Mutating a nanobody against a Chloroflexota nucleotidyltransferase domain

The target was a nucleotidyltransferase domain-containing protein from Chloroflexota, or possibly one domain of it: MVASQVELATKIDDFVYRLRSAVRVELVILYGSHARGKANEWSDIDIAVVSPEFEGKSAFEVQEIIARSTVGRAYRISPIGYPSSEYHNPRRHPFLGEIIRTGRVVYEARRD

The starting binder was a nanobody of 112 residues: EVQLVESGGGLVQAGGSLRLSCVASGITLGMFPNAWYRQPPGNERDWVATIKGDRPMYADSVKGRFTVSRDNAKNTLYLQMNSLEPEDTATYYCWDEGSDIWGQGTLVTVSS

Predicted starting complex, target first:
């Protein structure tokens, strides 16, 4: 892993750590320019955050939860939250399907 | 009232170009991903392109031929379609992820 990839992973891990204080995170998928290896230092870090706690919530409610949990340390991280049900059955959400196809899992909760 | 209104569809010969517009009222585009989908005759709705902030993403079938953009001052999403093929024939829909609102669609027919 090159130095820039270590820094990226560190930023994502710190973000997820803070978010986990507020919600259970099932997994996080990196997509966009960073996942394709075409990012520069000014590129946003696009992540999809999957949580069972996002079920039944509007997109605005989900983004508010994420924003409140990560104030002050999330420079250039651009998260979108998805409920676990959509991740496990993405046929009805083709954009999430493309995120899953083209992205890279960068955090996954342990299963017992 | 919240609505998305597509326009710009029509009949065009293969190799031609069209520009679709989607004017939003009652919501502000750009707060969440905005996208174009299409439904070919007799088929399911397929993802075409998404713009997140100012960063576009495209389905493989349209990459290099189509360009998605948004004019924030006009609250309008665009799809520039070049090098059109008969397989691009479909009803094209505008979508806002934040509100989960779809437009009524605009028909594009590409003749060989």
């Amino acid at each position: 892993m090159v130095a820039s990839q270590v820094e990226l992973a560190t930023k994502i891990d710190d973000f997820v750590y803070r978010l986990r204080s507020a919600v259970r995170v099932e997994l996080v998928i990196l997509y966009g320019s960073h996942a394709r290896g075409k990012a520069n230092e000014w590129s946003d870090i696009d992540i999809a955050v999957v949580s069972p706690e996002f079920e039944g919530k509007s997109a605005f409610e989900v983004q508010e939860i994420i924003a409140r949990s990560t104030v002050g340390r999330a420079y250039r991280i651009s998260p979108i939250g998805y409920p676990s049900s959509e991740y496990h059955n993405p046929r009805r959400h083709p954009f999430l399907g493309e995120i899953i196809r083209t992205g890279r899992v960068v955090y996954e909760a342990r299963r017992d | 009232e919240v609505q998305l209104v597509e326009s710009g569809g029509g009949l065009v010969q293969a190799g031609g170009s069209l520009r679709l517009s989607c004017v939003a009222s009652g919501i502000t585009l750009g707060m969440f991903p905005n996208a174009w989908y299409r439904q070919p005759p007799g088929n399911e709705r397929d993802w075409v392109a998404t713009i997140k902030g100012d960063r576009p993403m495209y389905a493989d079938s349209v990459k290099g031929r189509f360009t998605v953009s948004r004019d924030n001052a006009k609250n309008t999403l665009y799809l520039q379609m070049n090098s059109l093929e008969p397989e691009d024939t479909a009803t094209y829909y505008c979508w806002d992820e934040g509100s989960d609102i779809w437009g009524q669609g605009t028909l594009v027919t590409v003749s060989s």

The site combined a hydrophobic surface, formed by the target's A59, F60, I80 and F95, with an acidic patch at D44 and D46. The nanobody's CDR1 loop laid F32 against the target's A59, F60 and Q63, and P33 against I80. CDR2 covered F95 and reached the acidic patch, while CDR3 met the target's Y82.

All structures and outcomes here came from a prediction model, and none was confirmed by experiment. Residues are numbered sequentially along each chain, not by an antibody scheme.

It seemed from the prediction that T50->V and E97->R, placed in the starting design, favored binding. In CDR2, valine rested on the target's F95 as threonine had. In CDR3, glutamate had hydrogen-bonded to the target's Y82. Arginine still lay against that ring, but bonded to the backbone of G81 and formed a salt bridge with E86. A positive charge probably suited this spot, though the two mutations were not tested separately. The variant became the current lead.

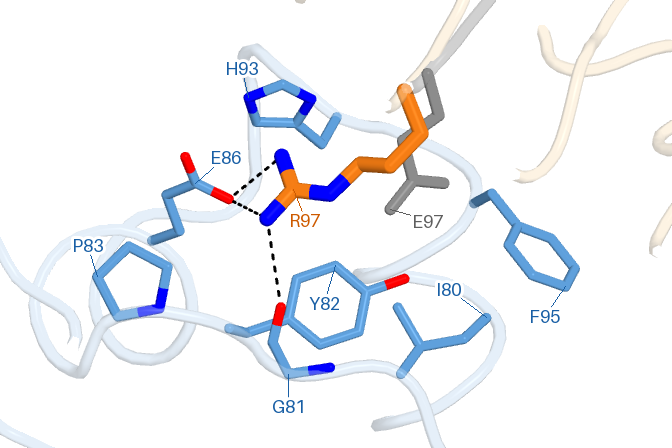
E97->R beside the target's G81, Y82 and E86, with the old side chain in gray, the new one in orange and target residues in blue. Dashes in these pictures mark polar contacts in a single prediction; a bond that most other predictions lack is treated as absent in the text.

With D54->H and R55->V in CDR2, the binder was predicted to underperform the current lead. D54 had no lasting contact, but R55 had formed salt bridges with the target's D44 and D46 and a hydrogen bond with S78. Valine can do neither, a plausible cost, although the variant could not be placed reliably on the target.

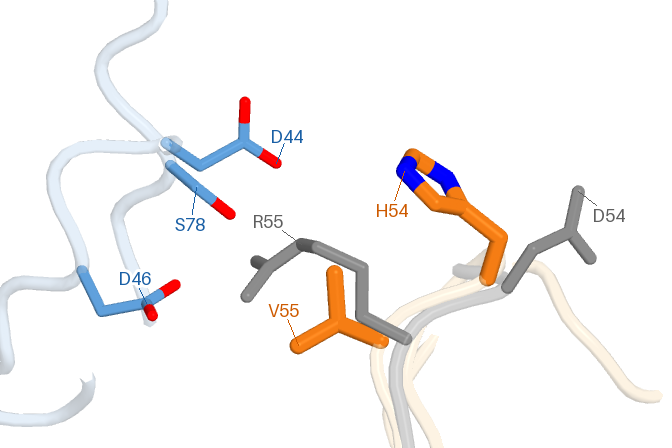
R55->V and D54->H, overlaid on the earlier pose, with the target's D44, D46 and S78.

According to the prediction, the variant with V50->T, K52->H, D54->R and R97->E bound far worse than the current lead. Its pose was uncertain. Besides undoing the earlier improvement, it removed K52 of CDR2, which had paired with the target's D46, hydrogen-bonded to Y31 and S78, and leaned on I80. A shorter, mostly neutral histidine would probably struggle to do that work.

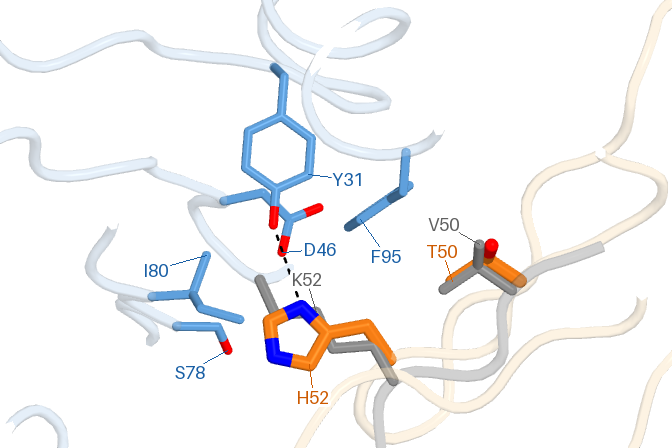
K52->H and V50->T with the target's Y31, D46, S78, I80 and F95.

R55->V alone appeared unfavorable to predicted binding. Where arginine had engaged the target's D44, D46 and S78, valine only grazed D46. This suggested that the design, as it stood, benefited from a long, positive side chain reaching into the acidic patch.

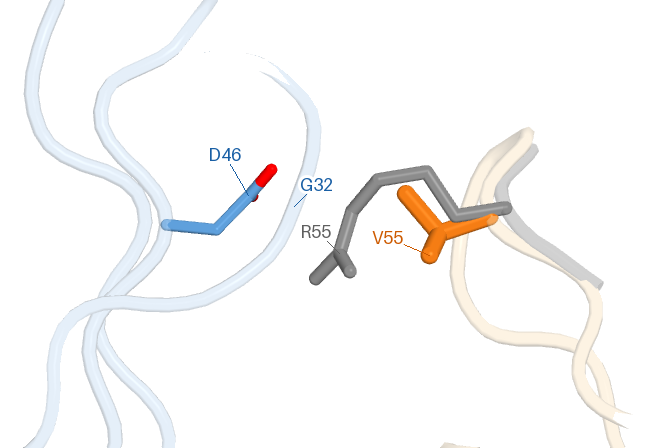
R55->V near the target's G32 and D46, with the old binder overlaid on the new pose.

When R55->H was assessed, the modelled binder fell short of the current lead. No dependable pose emerged. Histidine can form hydrogen bonds, but it presumably lacked the reach and charge to replace arginine against the target's aspartates.

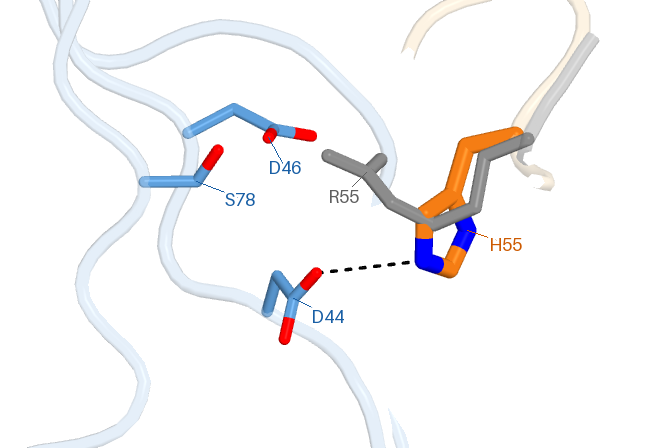
R55->H with the target's D44, D46 and S78.

The prediction had the W95->H variant binding better than the current lead, and it was carried forward. This CDR3 tryptophan had only brushed the target's H93, and histidine made no persistent contact. The binder's M57 also came away from the target's F95. The contacts did not explain the gain.

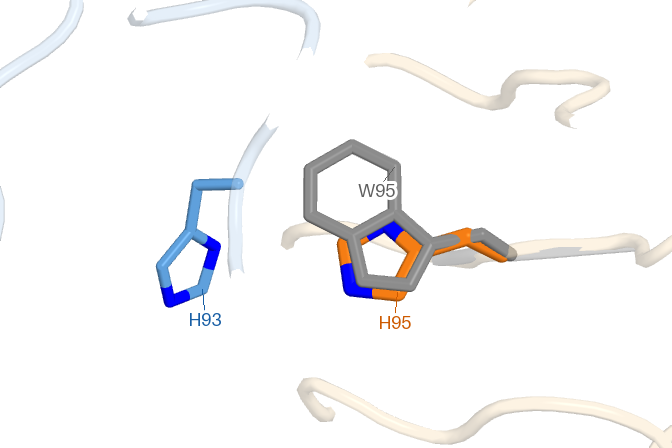
W95->H near the target's H93.

Placed in the lead that now carried H95, R55->V seemed to weaken predicted binding. Valine found the target's Y31, but the salt bridges to D44 and D46 were gone. The binder's K52 also lost its hydrogen bond to Y31, and its D100 lost a salt bridge to the target's R92. A small hydrophobic contact apparently did not repay those polar losses.

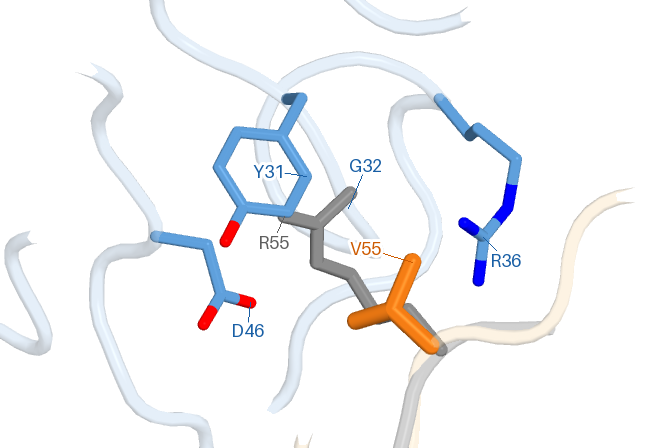
R55->V with the target's Y31, G32, R36 and D46, the old binder overlaid on the new pose.

With R97->N, the binder was predicted to underperform the current lead by a wide margin. Asparagine merely skimmed the target's A59, I80, Y82 and H93, giving up the hydrogen bond to G81, the packing on Y82 and the salt bridge to E86. The binder's Y37 and W102 gained contacts with the target's F95 and P94, while its F32 lost Q63. This single mutation showed that R97 mattered, probably for both its length and its charge.

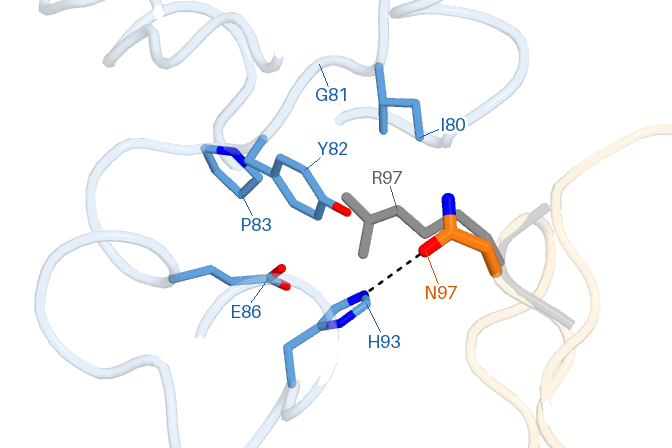
R97->N among the target's I80, G81, Y82, E86 and H93.

According to the prediction, the V50->L variant bound better than the current lead, which it replaced. Both side chains sat against the target's F95, but with leucine the binder's framework residue Y37 joined in. The larger hydrophobic side chain may have made a snugger seat for the ring in this pose.

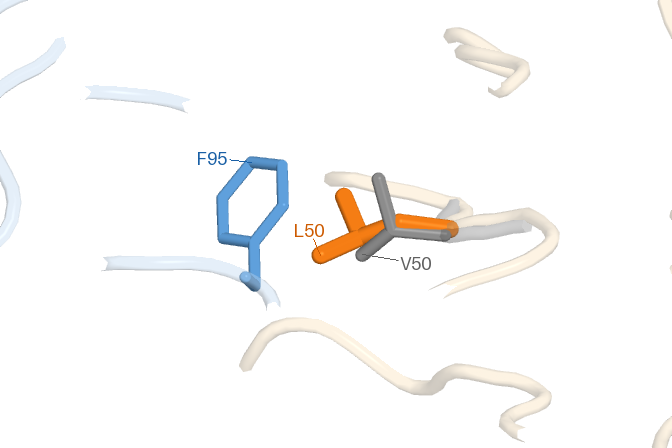
V50->L against the target's F95.

Together, L50->Q, K52->T, R55->Q and R97->S appeared highly unfavorable to predicted binding, and the model found no convincing pose. The set put a polar group beside the target's F95 and removed the positive charges facing D44, D46 and E86. Any of these changes could have contributed.

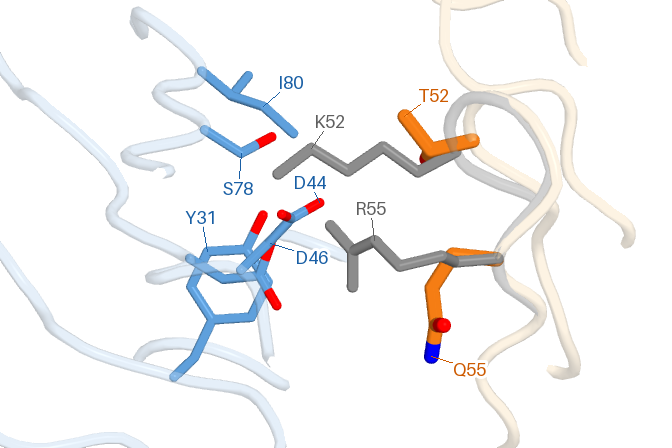
R55->Q and K52->T, overlaid on the earlier pose, with the target's Y31, D44, D46, S78 and I80.

R55->V was assessed in the lead carrying L50, and the modelled binder underperformed it. Valine held no steady contact in place of the salt bridges to the target's D44 and D46. The binder's Y37 also left the target's F95, and its D60 came near the target's E98, where like charges may have repelled.

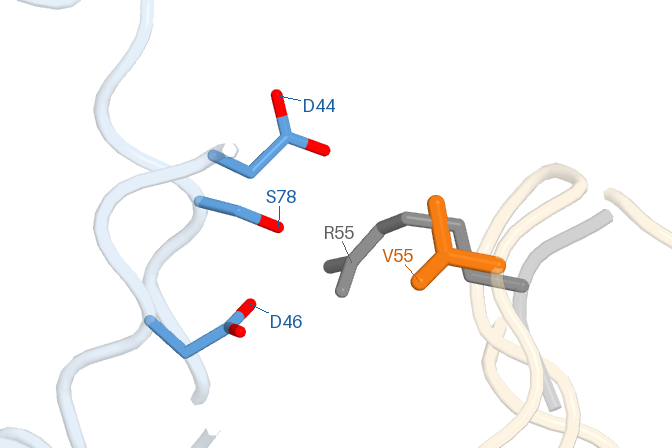
R55->V with the target's D44, D46 and S78.

The D54->H variant was predicted to bind about as well as the current lead, which stayed in place. Neither residue engaged the target consistently, which probably explained why this CDR2 position tolerated losing its charge.

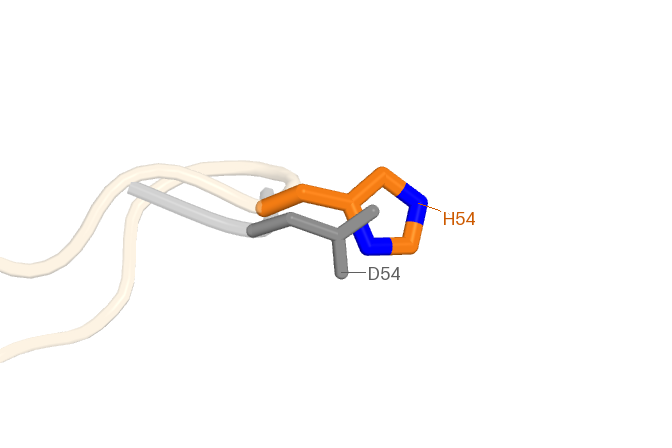
D54->H, with no target residue close enough to be drawn.

It seemed that L50->T, D54->H, R97->Q and G98->A, placed in the current lead, greatly weakened predicted binding. Threonine still met the target's F95, H54 stayed clear, and A98 in CDR3 gained packing on the target's F60. Glutamine hydrogen-bonded to Y82 but lost arginine's links to G81 and E86. Given the result for R97->N, that loss was the likeliest cause, and new contacts from the binder's Y37 and M57 to F95 did not make up for it.

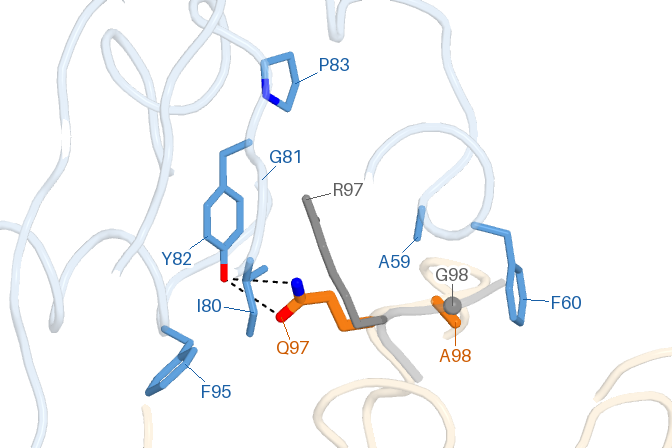
R97->Q and G98->A with the target's A59, F60, G81 and Y82.

With L50->T, D54->H, R55->V and Y58->F, the binder was predicted to outperform the current lead, and all four mutations were carried forward. The pose shifted. V55 gave up the acidic patch and settled on the target's Y31 and G32, F58 lightly touched E98, and H54 remained free. T50 stayed on the target's F95, now joined by the binder's P33, K52 and M57. Meanwhile the framework's Y37 left P94 and F95, and its E44 lost a salt bridge to the target's R91.

R55->V had lowered predicted binding every time it was tried alone, so its effect seemed to depend on its neighbors. The shift may have traded salt bridges for closer packing around F95, but no single mutation could be credited.

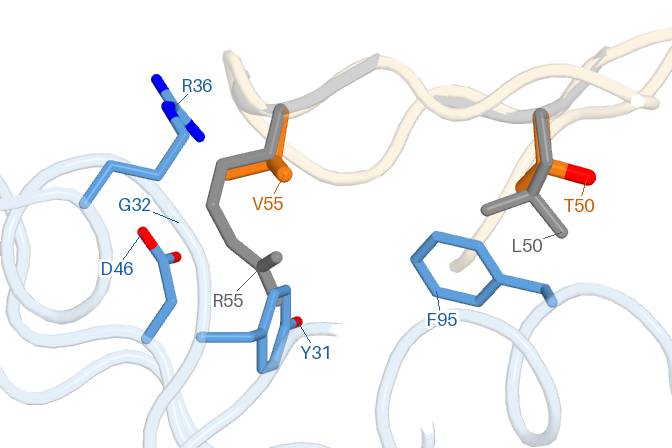
R55->V and L50->T with the target's Y31, G32, D46 and F95, the old binder overlaid on the new pose.

According to the prediction, the variant with F32->Y, T50->N, F58->Y and R97->K bound far worse than the current lead. With no reliable pose, the reasons stayed tentative. Tyrosine added a hydroxyl where F32 had fitted against the target's A59, F60 and Q63, and asparagine brought an amide to F95. Lysine kept the charge at 97 but lacked the flat guanidinium group that can lie against a ring such as the target's Y82.

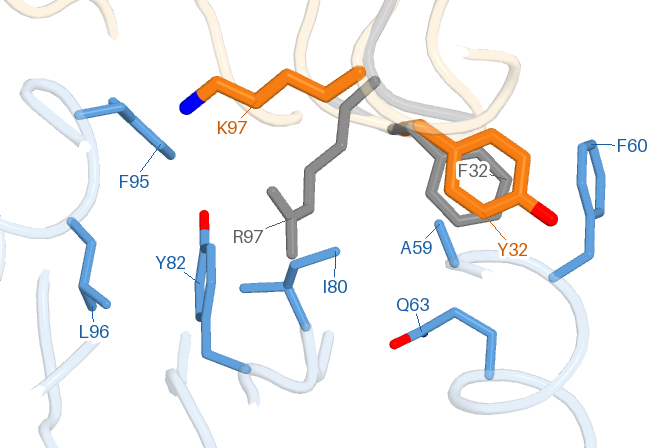
R97->K and F32->Y, overlaid on the earlier pose, with the target's A59, F60, Q63 and Y82.

K52->N and S99->G appeared unfavorable to predicted binding. In the shifted pose, K52 had hydrogen-bonded to the target's S78 and lain along I80 and F95. Asparagine kept F95 and bonded to Y31, but lost S78 and I80, perhaps because it was too short. Glycine removed a faint CDR3 contact with the target's F60 and may have loosened the loop. A new salt bridge from the binder's D60 to the target's R101 did not compensate.

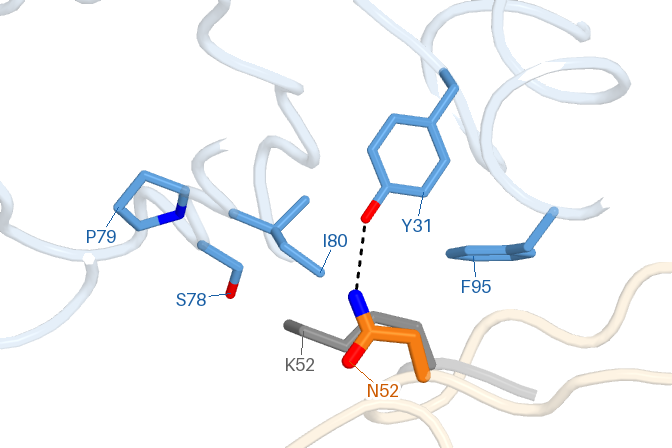
K52->N with the target's Y31, S78, I80 and F95.

When F32->D and T50->I were assessed, the modelled binder fell far behind the current lead and could not be positioned with confidence. Aspartate replaced an aromatic ring with a charge against the target's nonpolar A59 and F60. It was the stronger suspect, since position 50 had accepted valine and leucine, although that was before the pose shifted.

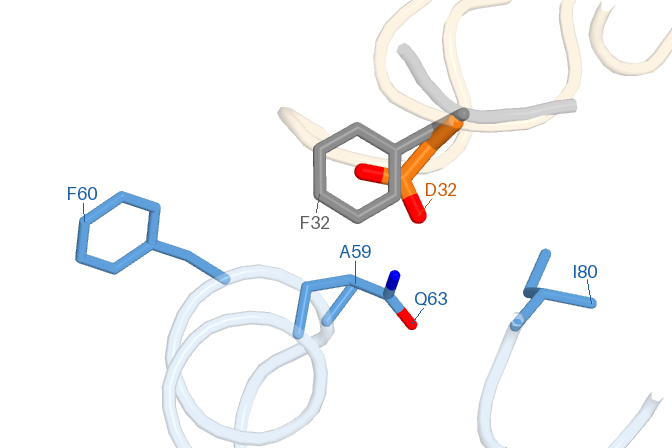
F32->D with the target's A59, F60, Q63 and I80.

The prediction had the P33->N variant binding far worse than the current lead, with no trustworthy pose. Proline had nestled against the target's I80 and F95. Asparagine probably matched those hydrophobic side chains poorly, and it also removed proline's restraint on the CDR1 backbone.

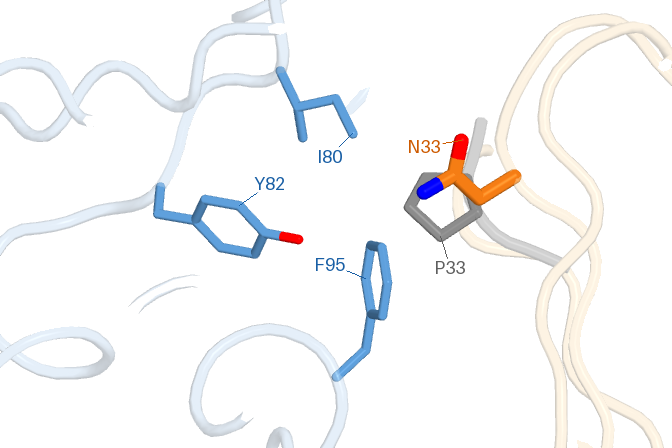
P33->N with the target's I80, Y82 and F95.

Placed in the current lead, T50->H, V55->Y, R97->K and G98->V seemed strongly unfavorable to predicted binding. Larger side chains may have crowded the target at F95, at Y31 and G32, and at A59 and F60, while lysine replaced the arginine facing Y82 and E86. The pose was too uncertain to separate these possibilities.

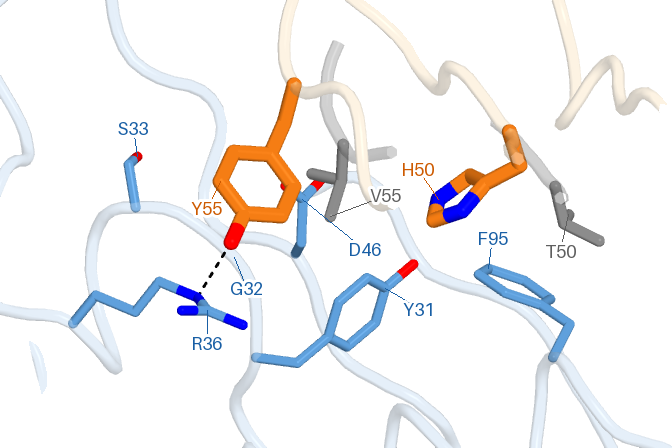
V55->Y and T50->H with the target's Y31, G32, D46 and F95.

The best design overall was the lead produced by L50->T, D54->H, R55->V and Y58->F. It had a confidently modelled interface and was predicted to bind far better than the start. With position 50 back at threonine, its net mutations were D54->H, R55->V, Y58->F, W95->H and E97->R.

Its sequence was: EVQLVESGGGLVQAGGSLRLSCVASGITLGMFPNAWYRQPPGNERDWVATIKGHVPMFADSVKGRFTVSRDNAKNTLYLQMNSLEPEDTATYYCHDRGSDIWGQGTLVTVSS

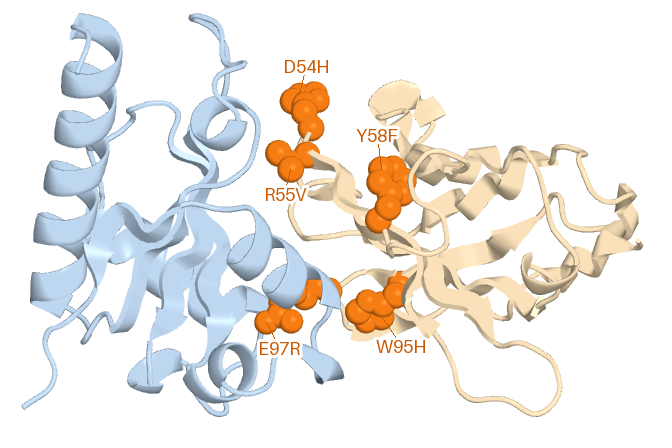
The final complex, with the target in pale blue, the binder in pale orange and the side chains that differ from the start as orange spheres.

Against this target, the predictions favored a binder that covered the hydrophobic surface and anchored itself with a positive charge beside it. That meant phenylalanine at binder position 32 for the target's A59, F60 and Q63, proline at 33 for I80 and F95, and arginine at 97 for Y82 and E86. P33 and R97 had the clearest support, since replacing either alone was very costly. The long lysine at 52 appeared useful for reaching the target's S78 and I80. Position 50 met F95 with threonine, valine or leucine, with leucine preferred to valine in the earlier pose. The binder's W47 and M57 completed the packing but were never varied.

At position 55, the predictions favored arginine while it faced the target's D44 and D46, and valine on Y31 and G32 only alongside other CDR2 mutations and a shifted pose. Binder position 54 accepted aspartate or histidine, and histidine was preferred to tryptophan at 95. The predictions went against variants that put more polar side chains at 32 or 33, placed an amide or histidine at 50, shortened K52, or gave up R97.